# Editing a nanobody against a coral caspase recruitment domain-containing protein

The target is a caspase recruitment domain-containing protein from Scleractinia, possibly just one domain of it.

Target sequence: MDREERDLISENITQLVEDVIPVDMLPYLPCLTKSDKEKIKCEETNHGSMRAAQELIDRLFRRRNSFRQFIEALCETGCRHLAEQLCPLQFHEGNEQENVIRDERDDRTQGMIVADFSTQIALDDVNQA

Starting nanobody, numbered sequentially along the chain: QVQLQESGGGLVQPGGSLRLSCIASGRWSDIMAVGWFRQVPGKERTFVSGINLFIDSEYYVNSVKGRFTISRDRAKNTVYLQMNSLKPEDTAVYYCAAASIFKKKAYWGQGTQVTVSS

In silico complex, binder last:
Amino acid sequence: MDREERDLISENITQLVEDVIPVDMLPYLPCLTKSDKEKIKCEETNHGSMRAAQELIDRLFRRRNSFRQFIEALCETGCRHLAEQLCPLQFHEGNEQENVIRDERDDRTQGMIVADFSTQIALDDVNQA
Amino acid sequence: QVQLQESGGGLVQPGGSLRLSCIASGRWSDIMAVGWFRQVPGKERTFVSGINLFIDSEYYVNSVKGRFTISRDRAKNTVYLQMNSLKPEDTAVYYCAAASIFKKKAYWGQGTQVTVSS
Repeated sequence: MDREERDLISENITQLVEDVIPVDMLPYLPCLTKSDKEKIKCEETNHGSMRAAQELIDRLFRRRNSFRQFIEALCETGCRHLAEQLCPLQFHEGNEQENVIRDERDDRTQGMIVADFSTQIALDDVNQA
Repeated sequence: QVQLQESGGGLVQPGGSLRLSCIASGRWSDIMAVGWFRQVPGKERTFVSGINLFIDSEYYVNSVKGRFTISRDRAKNTVYLQMNSLKPEDTAVYYCAAASIFKKKAYWGQGTQVTVSS
């Protein structure tokens, strides 16, 4: 896994280890070896799901092409909200303090959340596709 | 670097349809998301629709829901915006933008004019 991808995961590590379902993700992670998968299962059995999540992330960091597979596995295991947090819909114009995508379910304020057009505009209006 | 090219703009009557295309050249595999924005002269550029290419989620502002459809063709590195039931208020310059997971800045196209008039 590339350094920038590892940094992104590490910035979100607390929520990831609390919410991911490590053993359920394994079928969607062909980047992991059989030994990796057995270690993760062992950690869940012996030490619980948060330890298994930490082991999962450590093993993913060691493998090539693991980031996109991790994002897809999150979507397949009911953790789409984590995939959206790691990969938000944002279009920056050079400001490093960025606005995040917002849900437009509030009908009085949707489309009004524009931090700065010269900086970034991001809207989240979920089409249930 | 990624370069974007929009096409498919033009003049159409109210109730008509257009399909915009955004073709990317360069390192497409690093592109996480593509969005369509529109700008009316003298106003700020506003979001219209977007697609997250990693999670295949589609996003629309309320004013275009049910009328506009965003899609992609993976083989052609192209994102489409199908615009149906066009209204005069949809008249604008339409821009596509691409966001990379590794870049702070989005890539922007040059824009394509869409004019809806009787």

Every structure and binding effect described here is computed, and none has been measured.

## Round 1

What's the predicted effect of Phe54Trp/Ala99Ser/Ala106Thr on binding to the target? Positive, and by a large margin.

In CDR2, Trp54 lays a larger ring against the same target residues as the phenylalanine: Phe67, Arg68 and Cys87. In CDR3, Ser99 and Thr106 stay against the target's Phe91, as the alanines did, but bring hydroxyl groups. Ser99 gains a hydrogen bond to the backbone of Gln90. Thr106 rests on His92 and bonds to its backbone, where Ala106 offered only a backbone-to-backbone bond.

Small polar side chains plausibly suit this target loop because they satisfy its backbone without crowding Phe91, though no edit is tested alone. All three are carried forward into the parent, the best design so far.

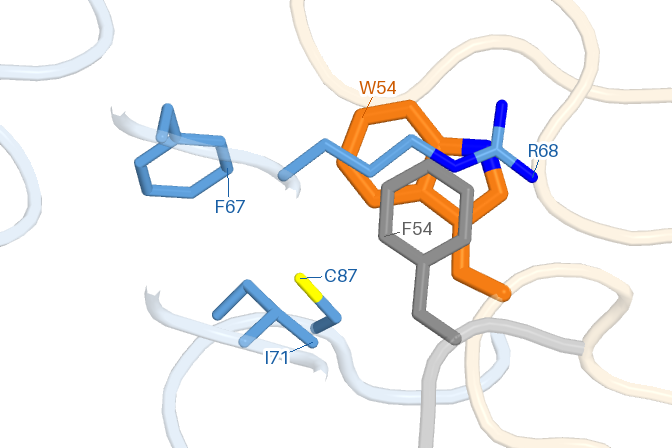
Phe54Trp near the target's Phe67, Arg68, Ile71 and Cys87, with the old side chain gray, the new one orange and target residues blue. Here and below, any dashes link polar atoms that lie close in one sampled model; the text goes by what most predictions agree on, which may be fewer bonds.

## Round 2

What's the likely effect of Tyr59Phe/Ser99Gly/Thr106Pro? Likely a large loss in binding, so the parent stays.

The variant has no reliable modelled pose, leaving only the old contacts to reason from. Tyr59 in CDR2 lies against the target's Leu89, which phenylalanine could in principle also do. Gly99 and Pro106, however, remove the hydroxyls facing the backbone of the target's Gln90 and His92, and proline also lacks a backbone NH. Losing this hold on the loop is a plausible cause.

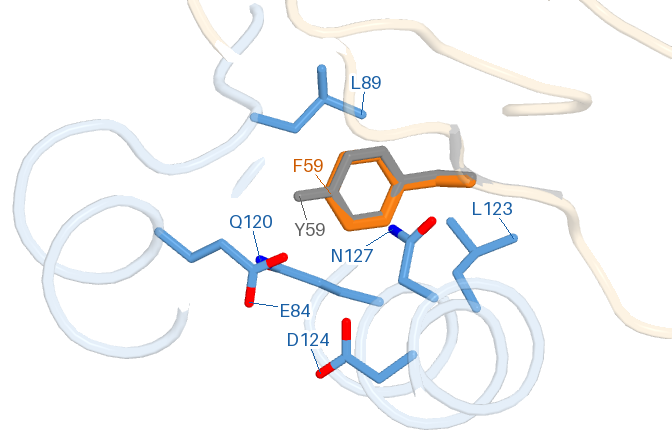
Tyr59Phe laid onto the parent's pose, near the target's Glu84, Leu89 and Leu123.

## Round 3

What verdict would you give Val34Leu/Trp54His/Phe102Val for binding the target? Strongly unfavourable; predicted binding drops a long way, and the edits are discarded.

Position 34 in CDR1 only grazes the target's Phe91 with either side chain. His54 keeps Arg68 and picks up Ile71, but gives up Phe67 and Cys87. In CDR3, Phe102 spans the target's Glu4, Glu5, Leu8 and Phe67, whereas valine reaches only the glutamates. Shrinking both aromatics probably leaves too much of this nonpolar helical surface uncovered.

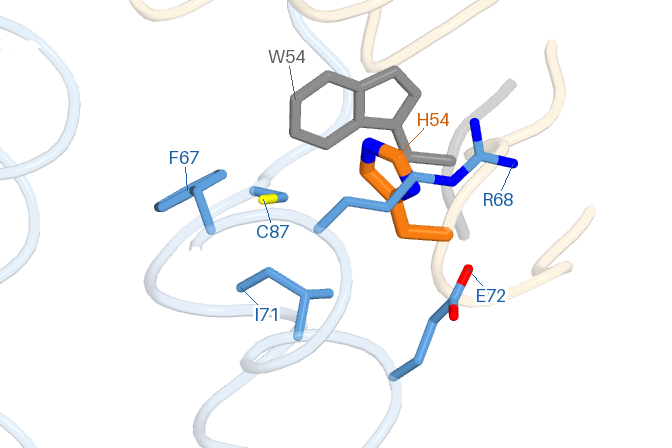
Trp54His beside the target's Phe67, Arg68, Ile71 and Cys87.

## Round 4

Does Ser99Glu/Lys103Ser do anything to binding at all? Yes, it is predicted to weaken it greatly, and the parent stands.

Position 103 in CDR3 has no lasting target contact before or after. Glu99 leans on the target's Gln90 but loses serine's backbone hydrogen bond and its contact with Phe91. As the pose shifts, the binder's Thr106 and Trp108 also lose their bonds to the His92 backbone. A long, charged side chain seems a poor fit here, particularly as a carboxylate cannot donate a hydrogen bond to a backbone carbonyl.

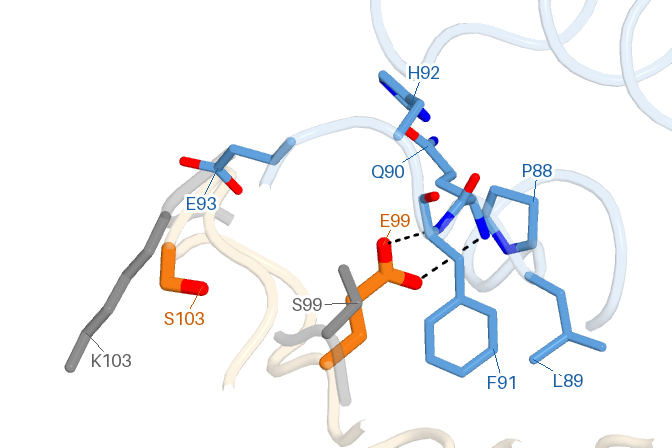
Ser99Glu/Lys103Ser with the target loop from Pro88 to Glu93.

## Round 5

Can you tell whether Asn52Val/Trp54Ile damages the interface? No real damage is predicted; binding likely holds, though without a gain the parent stays.

In CDR2, Asn52's hydrogen bond to the backbone of the target's Cys87 gives way to valine's nonpolar contact with Cys87 and Leu89. Ile54 keeps Arg68 and Cys87 and swaps Phe67 for Ile71. Other contacts come and go, including a new bond from the binder's Ser57 to the target's Arg80. Hydrophobic contact may make up for what is lost, and a ring at 54 appears dispensable in this combination.

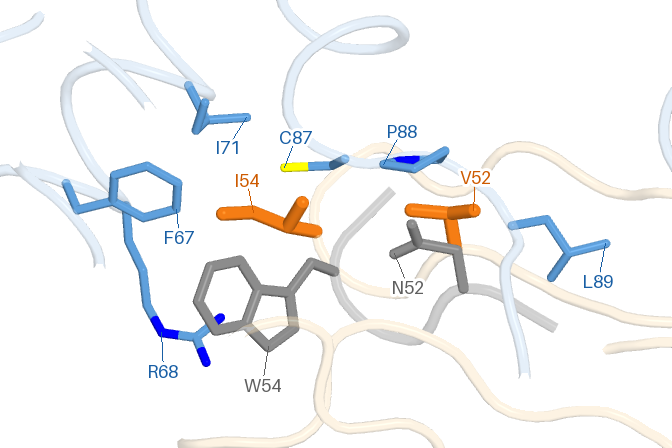
Asn52Val/Trp54Ile among the target's Phe67, Arg68, Ile71, Cys87 and Leu89.

## Round 6

How is Gly50Ser/Ile101Thr predicted to affect binding? Negatively, so neither edit is kept.

Gly50 in CDR2 just brushes the target's Leu89, while Ser50 meets Phe91 in what is now a different pose. Ile101 in CDR3 sits against the target's Phe67 and Cys87, but the smaller, more polar threonine leaves both and only skims Gln90 and Phe117. Position 101 probably needs hydrophobic bulk, although adding a side chain at 50 could also have displaced the binder.

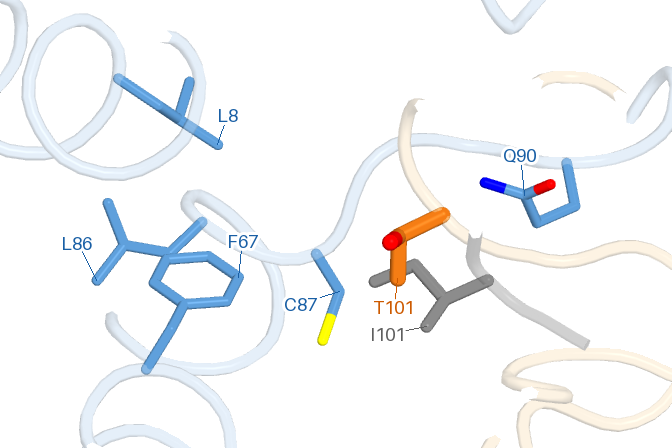
Ile101Thr near the target's Leu8, Phe67, Cys87 and Gln90.

## Round 7

What's the likely effect of Val34Pro/Gly50Thr/Lys103Tyr? Likely a steep loss in binding, leaving the parent in place.

No dependable pose emerges. In the parent, Val34 and Gly50 are at the fringe of the target's Phe91 and Leu89, and Lys103 has no steady partner, so lost contacts explain little. Proline at 34 or a branched residue at 50 may instead disturb the nanobody strands that support the binding loops.

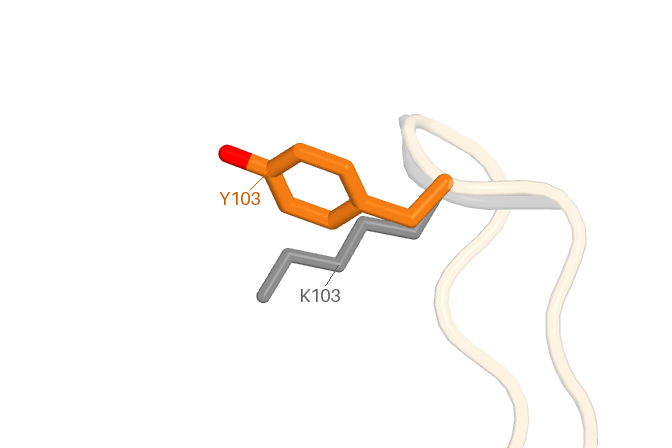
Lys103Tyr laid onto the parent's pose, with no target residue close enough to draw.

## Round 8

What verdict would you give Ile51Val/Ala97Val? Unfavourable; computed binding goes down, and both edits are dropped.

Position 51 in CDR2 stays at the edge of the target's Leu89. Val97, at the base of CDR3, contacts the target's Phe91 just as alanine does. The pose shifts, however, and the binder's Ile101 comes away from Phe67 and Cys87. Extra bulk beside Phe91 may nudge CDR3 out of place, but the edited residues' own contacts do not explain the decline.

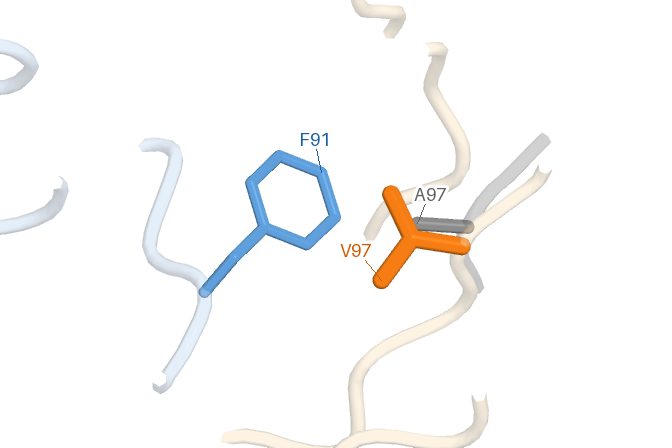
Ala97Val next to the target's Phe91.

## Round 9

Does Trp54Asp/Ser57Asn/Ile101Trp do anything to binding? Yes, it is expected to weaken it severely, so the parent is retained.

This variant cannot be placed on the target with confidence. In the parent, Trp54 and Ile101 both cover the target's Phe67 and Cys87, while Ser57 in CDR2 only skirts Arg80 and Glu84. Aspartate would put a charge on a largely nonpolar patch, which nearby Arg68 may not offset, and tryptophan may be too large at 101. Either could account for the result.

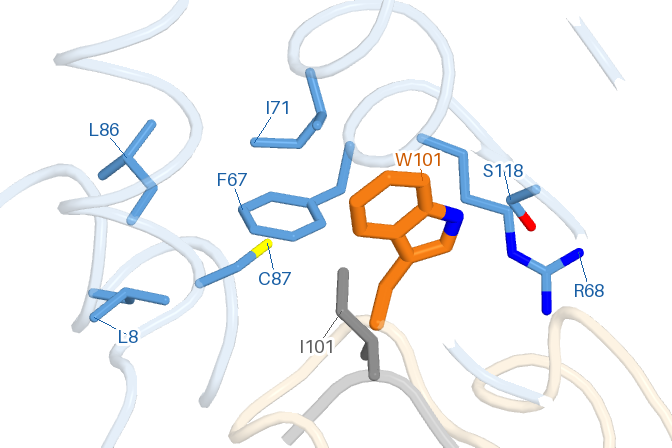
Ile101Trp with the target's Leu8, Phe67, Leu86 and Cys87.

## Round 10

Would you say Phe102Leu/Thr106Val damages the interface? Yes, binding likely suffers, and the parent is unchanged.

Leu102 keeps only the target's Glu5, letting go of Glu4, Leu8 and Phe67. Val106 has threonine's shape without its hydroxyl: it touches the target's Phe91, His92 and Glu93 but makes no hydrogen bond to the His92 backbone. The binder's Trp54 and Ile101 also slip off Cys87. The ring at 102 and the hydroxyl at 106 both look useful, though their shares cannot be separated.

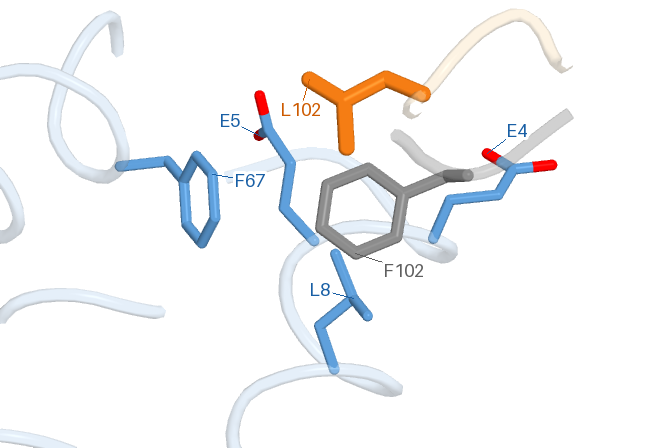
Phe102Leu facing the target's Glu4, Glu5, Leu8 and Phe67.

## Round 11

What's the predicted effect of Ile101Phe/Lys105Glu? Positive, and this variant becomes the parent.

Phe101 keeps the target's Cys87 and trades Phe67 for Leu8, Pro88 and Gln90, bridging a helix and the loop. Position 105 in CDR3 only grazes the target's His92 as either lysine or glutamate. The broader reach of the flat, hydrophobic ring is the likelier source of the gain, although the charge reversal could contribute at longer range.

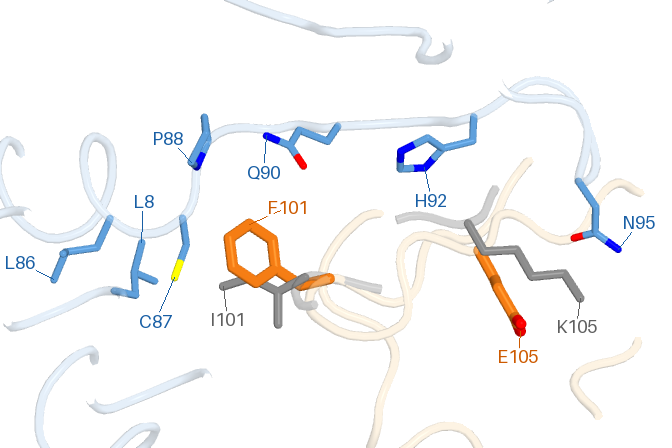
Ile101Phe/Lys105Glu with the target's Leu8, Cys87, Pro88, Gln90 and His92.

## Round 12

What's the likely effect of Met32Tyr/Ser100Asp? Likely a gain in binding, so both edits join the parent.

Met32 in CDR1 only skims the target loop from Cys87 to Gln90. Tyr32 settles against Cys87 and Pro88 and hydrogen-bonds to the backbone of Pro88 and Gln90. Position 100 in CDR3 has no steady contact in either form. The shifted pose also brings the binder's Glu58 to the target's Ala129 and lets Tyr59 bond to Glu84. Tyrosine at 32 seems well matched to a loop offering both nonpolar surface and free backbone groups, though it is not tested alone.

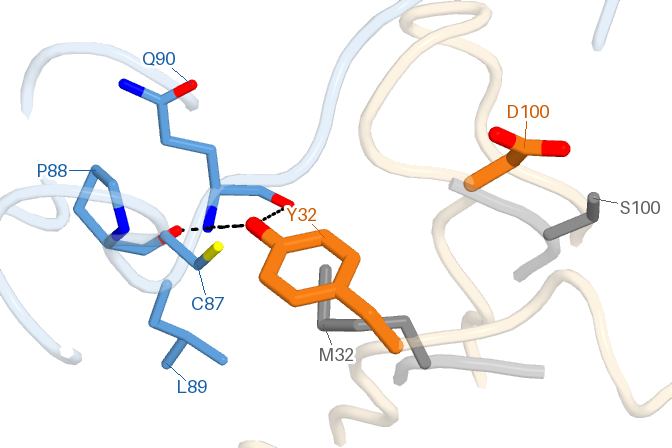
Met32Tyr/Ser100Asp with the target's Cys87, Pro88, Leu89 and Gln90.

## Round 13

What verdict would you give Val34Met/Glu58Thr? Neutral; predicted binding is about flat, and the parent stays.

Met34, like valine, is marginal to the target's Phe91. In CDR2, Thr58 loses the backbone-to-backbone bond and close contact that Glu58 has with the target's Ala129. The binder's Tyr59 also loses its bond to Glu84, while Ile55 gains contact with Arg80. These outlying interactions appear to be minor or replaceable.

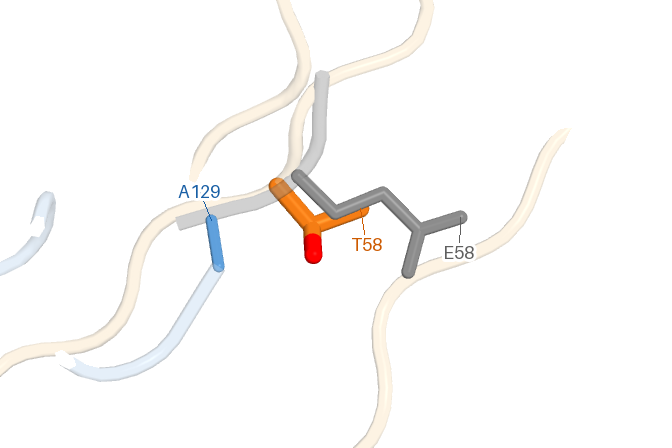
Glu58Thr beside the target's Ala129.

## Round 14

Does Gly35Ala/Asn52Asp/Tyr107Phe change binding at all? Yes, it is predicted to weaken it sharply, and nothing is carried forward.

Ala35 in CDR1 presses on the target's Phe91, which glycine only brushes. Asp52 loses asparagine's hydrogen bond to the Cys87 backbone, and position 107 in CDR3 has no stable contact either way. Valine at 52 lost the same bond in round 5 without a net cost, but added nonpolar contact. Aspartate offers no such compensation and puts a charge near the backbone, which may be the problem, along with crowding at 35.

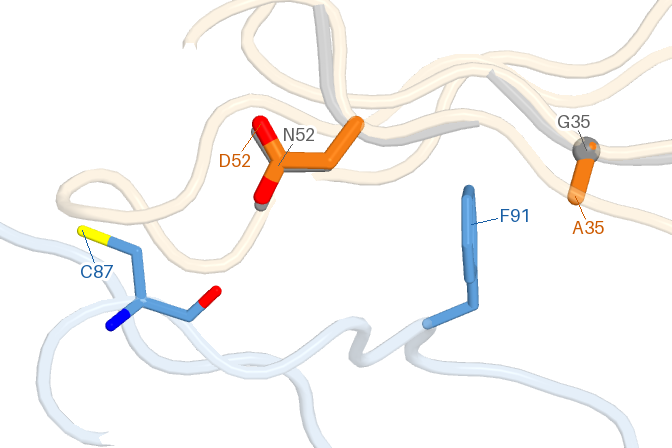
Asn52Asp/Gly35Ala near the target's Cys87 and Phe91, with the parent laid onto the new pose.

## Round 15

Can you tell whether Gly35Ser/Tyr107Leu damages the interface? Yes, binding likely suffers, so the parent remains.

Ser35 makes only glancing contact with the target's Leu89 and Phe91, and Leu107, like tyrosine, has no steady partner. In the shifted pose, the binder's Ala33 loses Phe91, and framework Phe47 moves from the target's Ile121 to Phe91. Even a small side chain at 35 may alter how Phe91 is seated, although an indirect effect of Leu107 is possible.

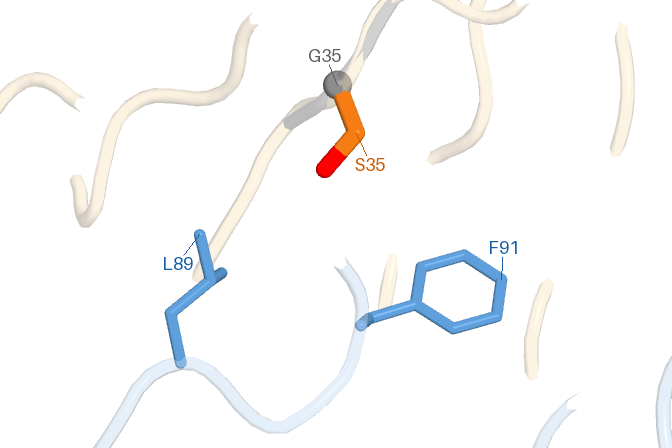
Gly35Ser near the target's Leu89 and Phe91, with the parent laid onto the new pose.

## Round 16

What's the predicted effect of Ser29Gln/Gly35Met/Tyr59Val? Negative, and the edits are set aside.

In CDR1, Gln29 gains a hydrogen bond through its backbone to the target's Arg68, which serine only approaches, and Met35 reaches Gln90 and Phe91. Val59 keeps the target's Leu89 and meets its Asp103, but gives up tyrosine's bond to Glu84 and contacts with Leu123, Val126 and Gln128. The binder's Phe47 also leaves Leu89 and Ile121. The new contacts apparently fail to repay this lost hydrophobic coverage.

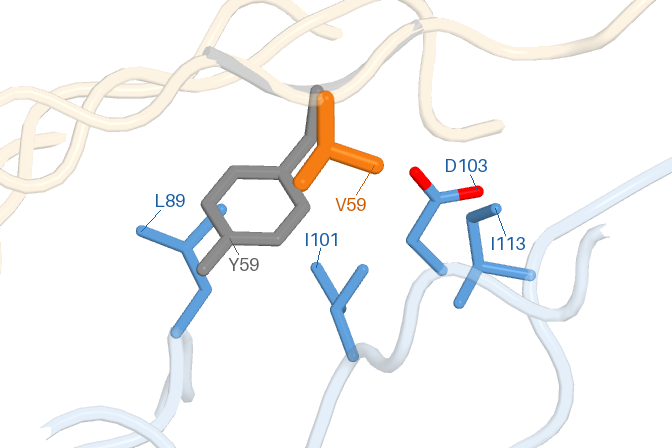
Tyr59Val near the target's Leu89 and Asp103, with the parent laid onto the new pose.

## Round 17

What's the likely effect of Ala33Tyr/Thr106His? Likely a large loss in binding, so the parent is kept.

The pose is too uncertain to give new contacts. In the parent, Ala33 in CDR1 and Thr106 both touch the target's Phe91, and Thr106 bonds to the His92 backbone. Rings at these positions may crowd the space Phe91 occupies, and histidine may be unable to reproduce threonine's bond.

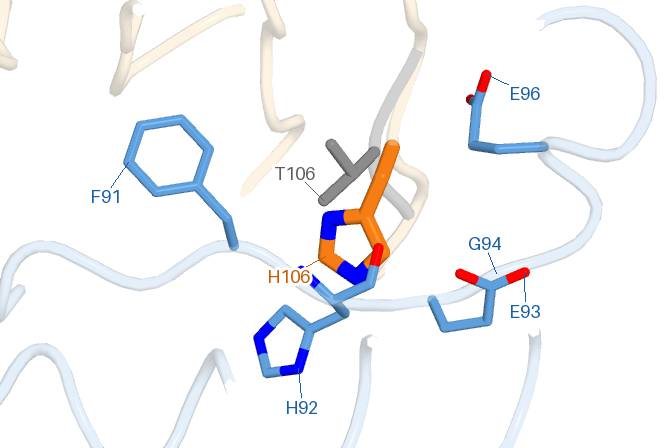
Thr106His laid onto the parent's pose, near the target's Phe91, His92 and Glu93.

## What this target wants from a binder

The best design overall is the one from round 12, carrying Met32Tyr/Phe54Trp/Ala99Ser/Ser100Asp/Ile101Phe/Lys105Glu/Ala106Thr. It is predicted to bind far better than the starting nanobody, with a confidently modelled interface.

Final sequence: QVQLQESGGGLVQPGGSLRLSCIASGRWSDIYAVGWFRQVPGKERTFVSGINLWIDSEYYVNSVKGRFTISRDRAKNTVYLQMNSLKPEDTAVYYCAASDFFKKETYWGQGTQVTVSS

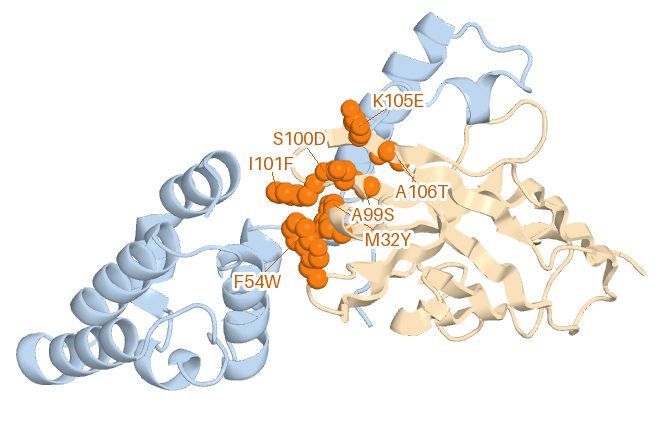
The whole final complex, with the target pale blue, the binder pale orange and side chains that differ from the start shown as orange spheres.

The predictions favour a close hold on the target loop from Cys87 to His92. Around the target's Phe91, they prefer small binder residues (Ala33, Gly35 and Ala97) alongside framework Phe37. Along the loop's backbone, they favour neutral hydrogen-bond donors: Tyr32, Ser99 and Thr106. Asn52 plays the same role, though valine is tolerated there when paired with Ile54.

On the neighbouring surface formed by the target's Leu8, Phe67, Arg68 and Cys87, the predictions favour hydrophobic bulk, with phenylalanine at binder positions 101 and 102 and tryptophan at 54. The binder's Phe47 and Tyr59 cover Leu89 and residues near the target's C-terminus, while Ile55 meets Cys75, Arg80 and Glu84. Position 58 looks more forgiving.

The predictions disfavour variants with acidic residues at binder positions 52, 54 or 99, smaller side chains at 59, 101 or 102, or added bulk at 33, 35, 50 or 97. The same goes for those with tryptophan at 101, proline at 34, or no hydroxyl at 99 or 106. Because every round combines edits, each of these single-position preferences remains an inference.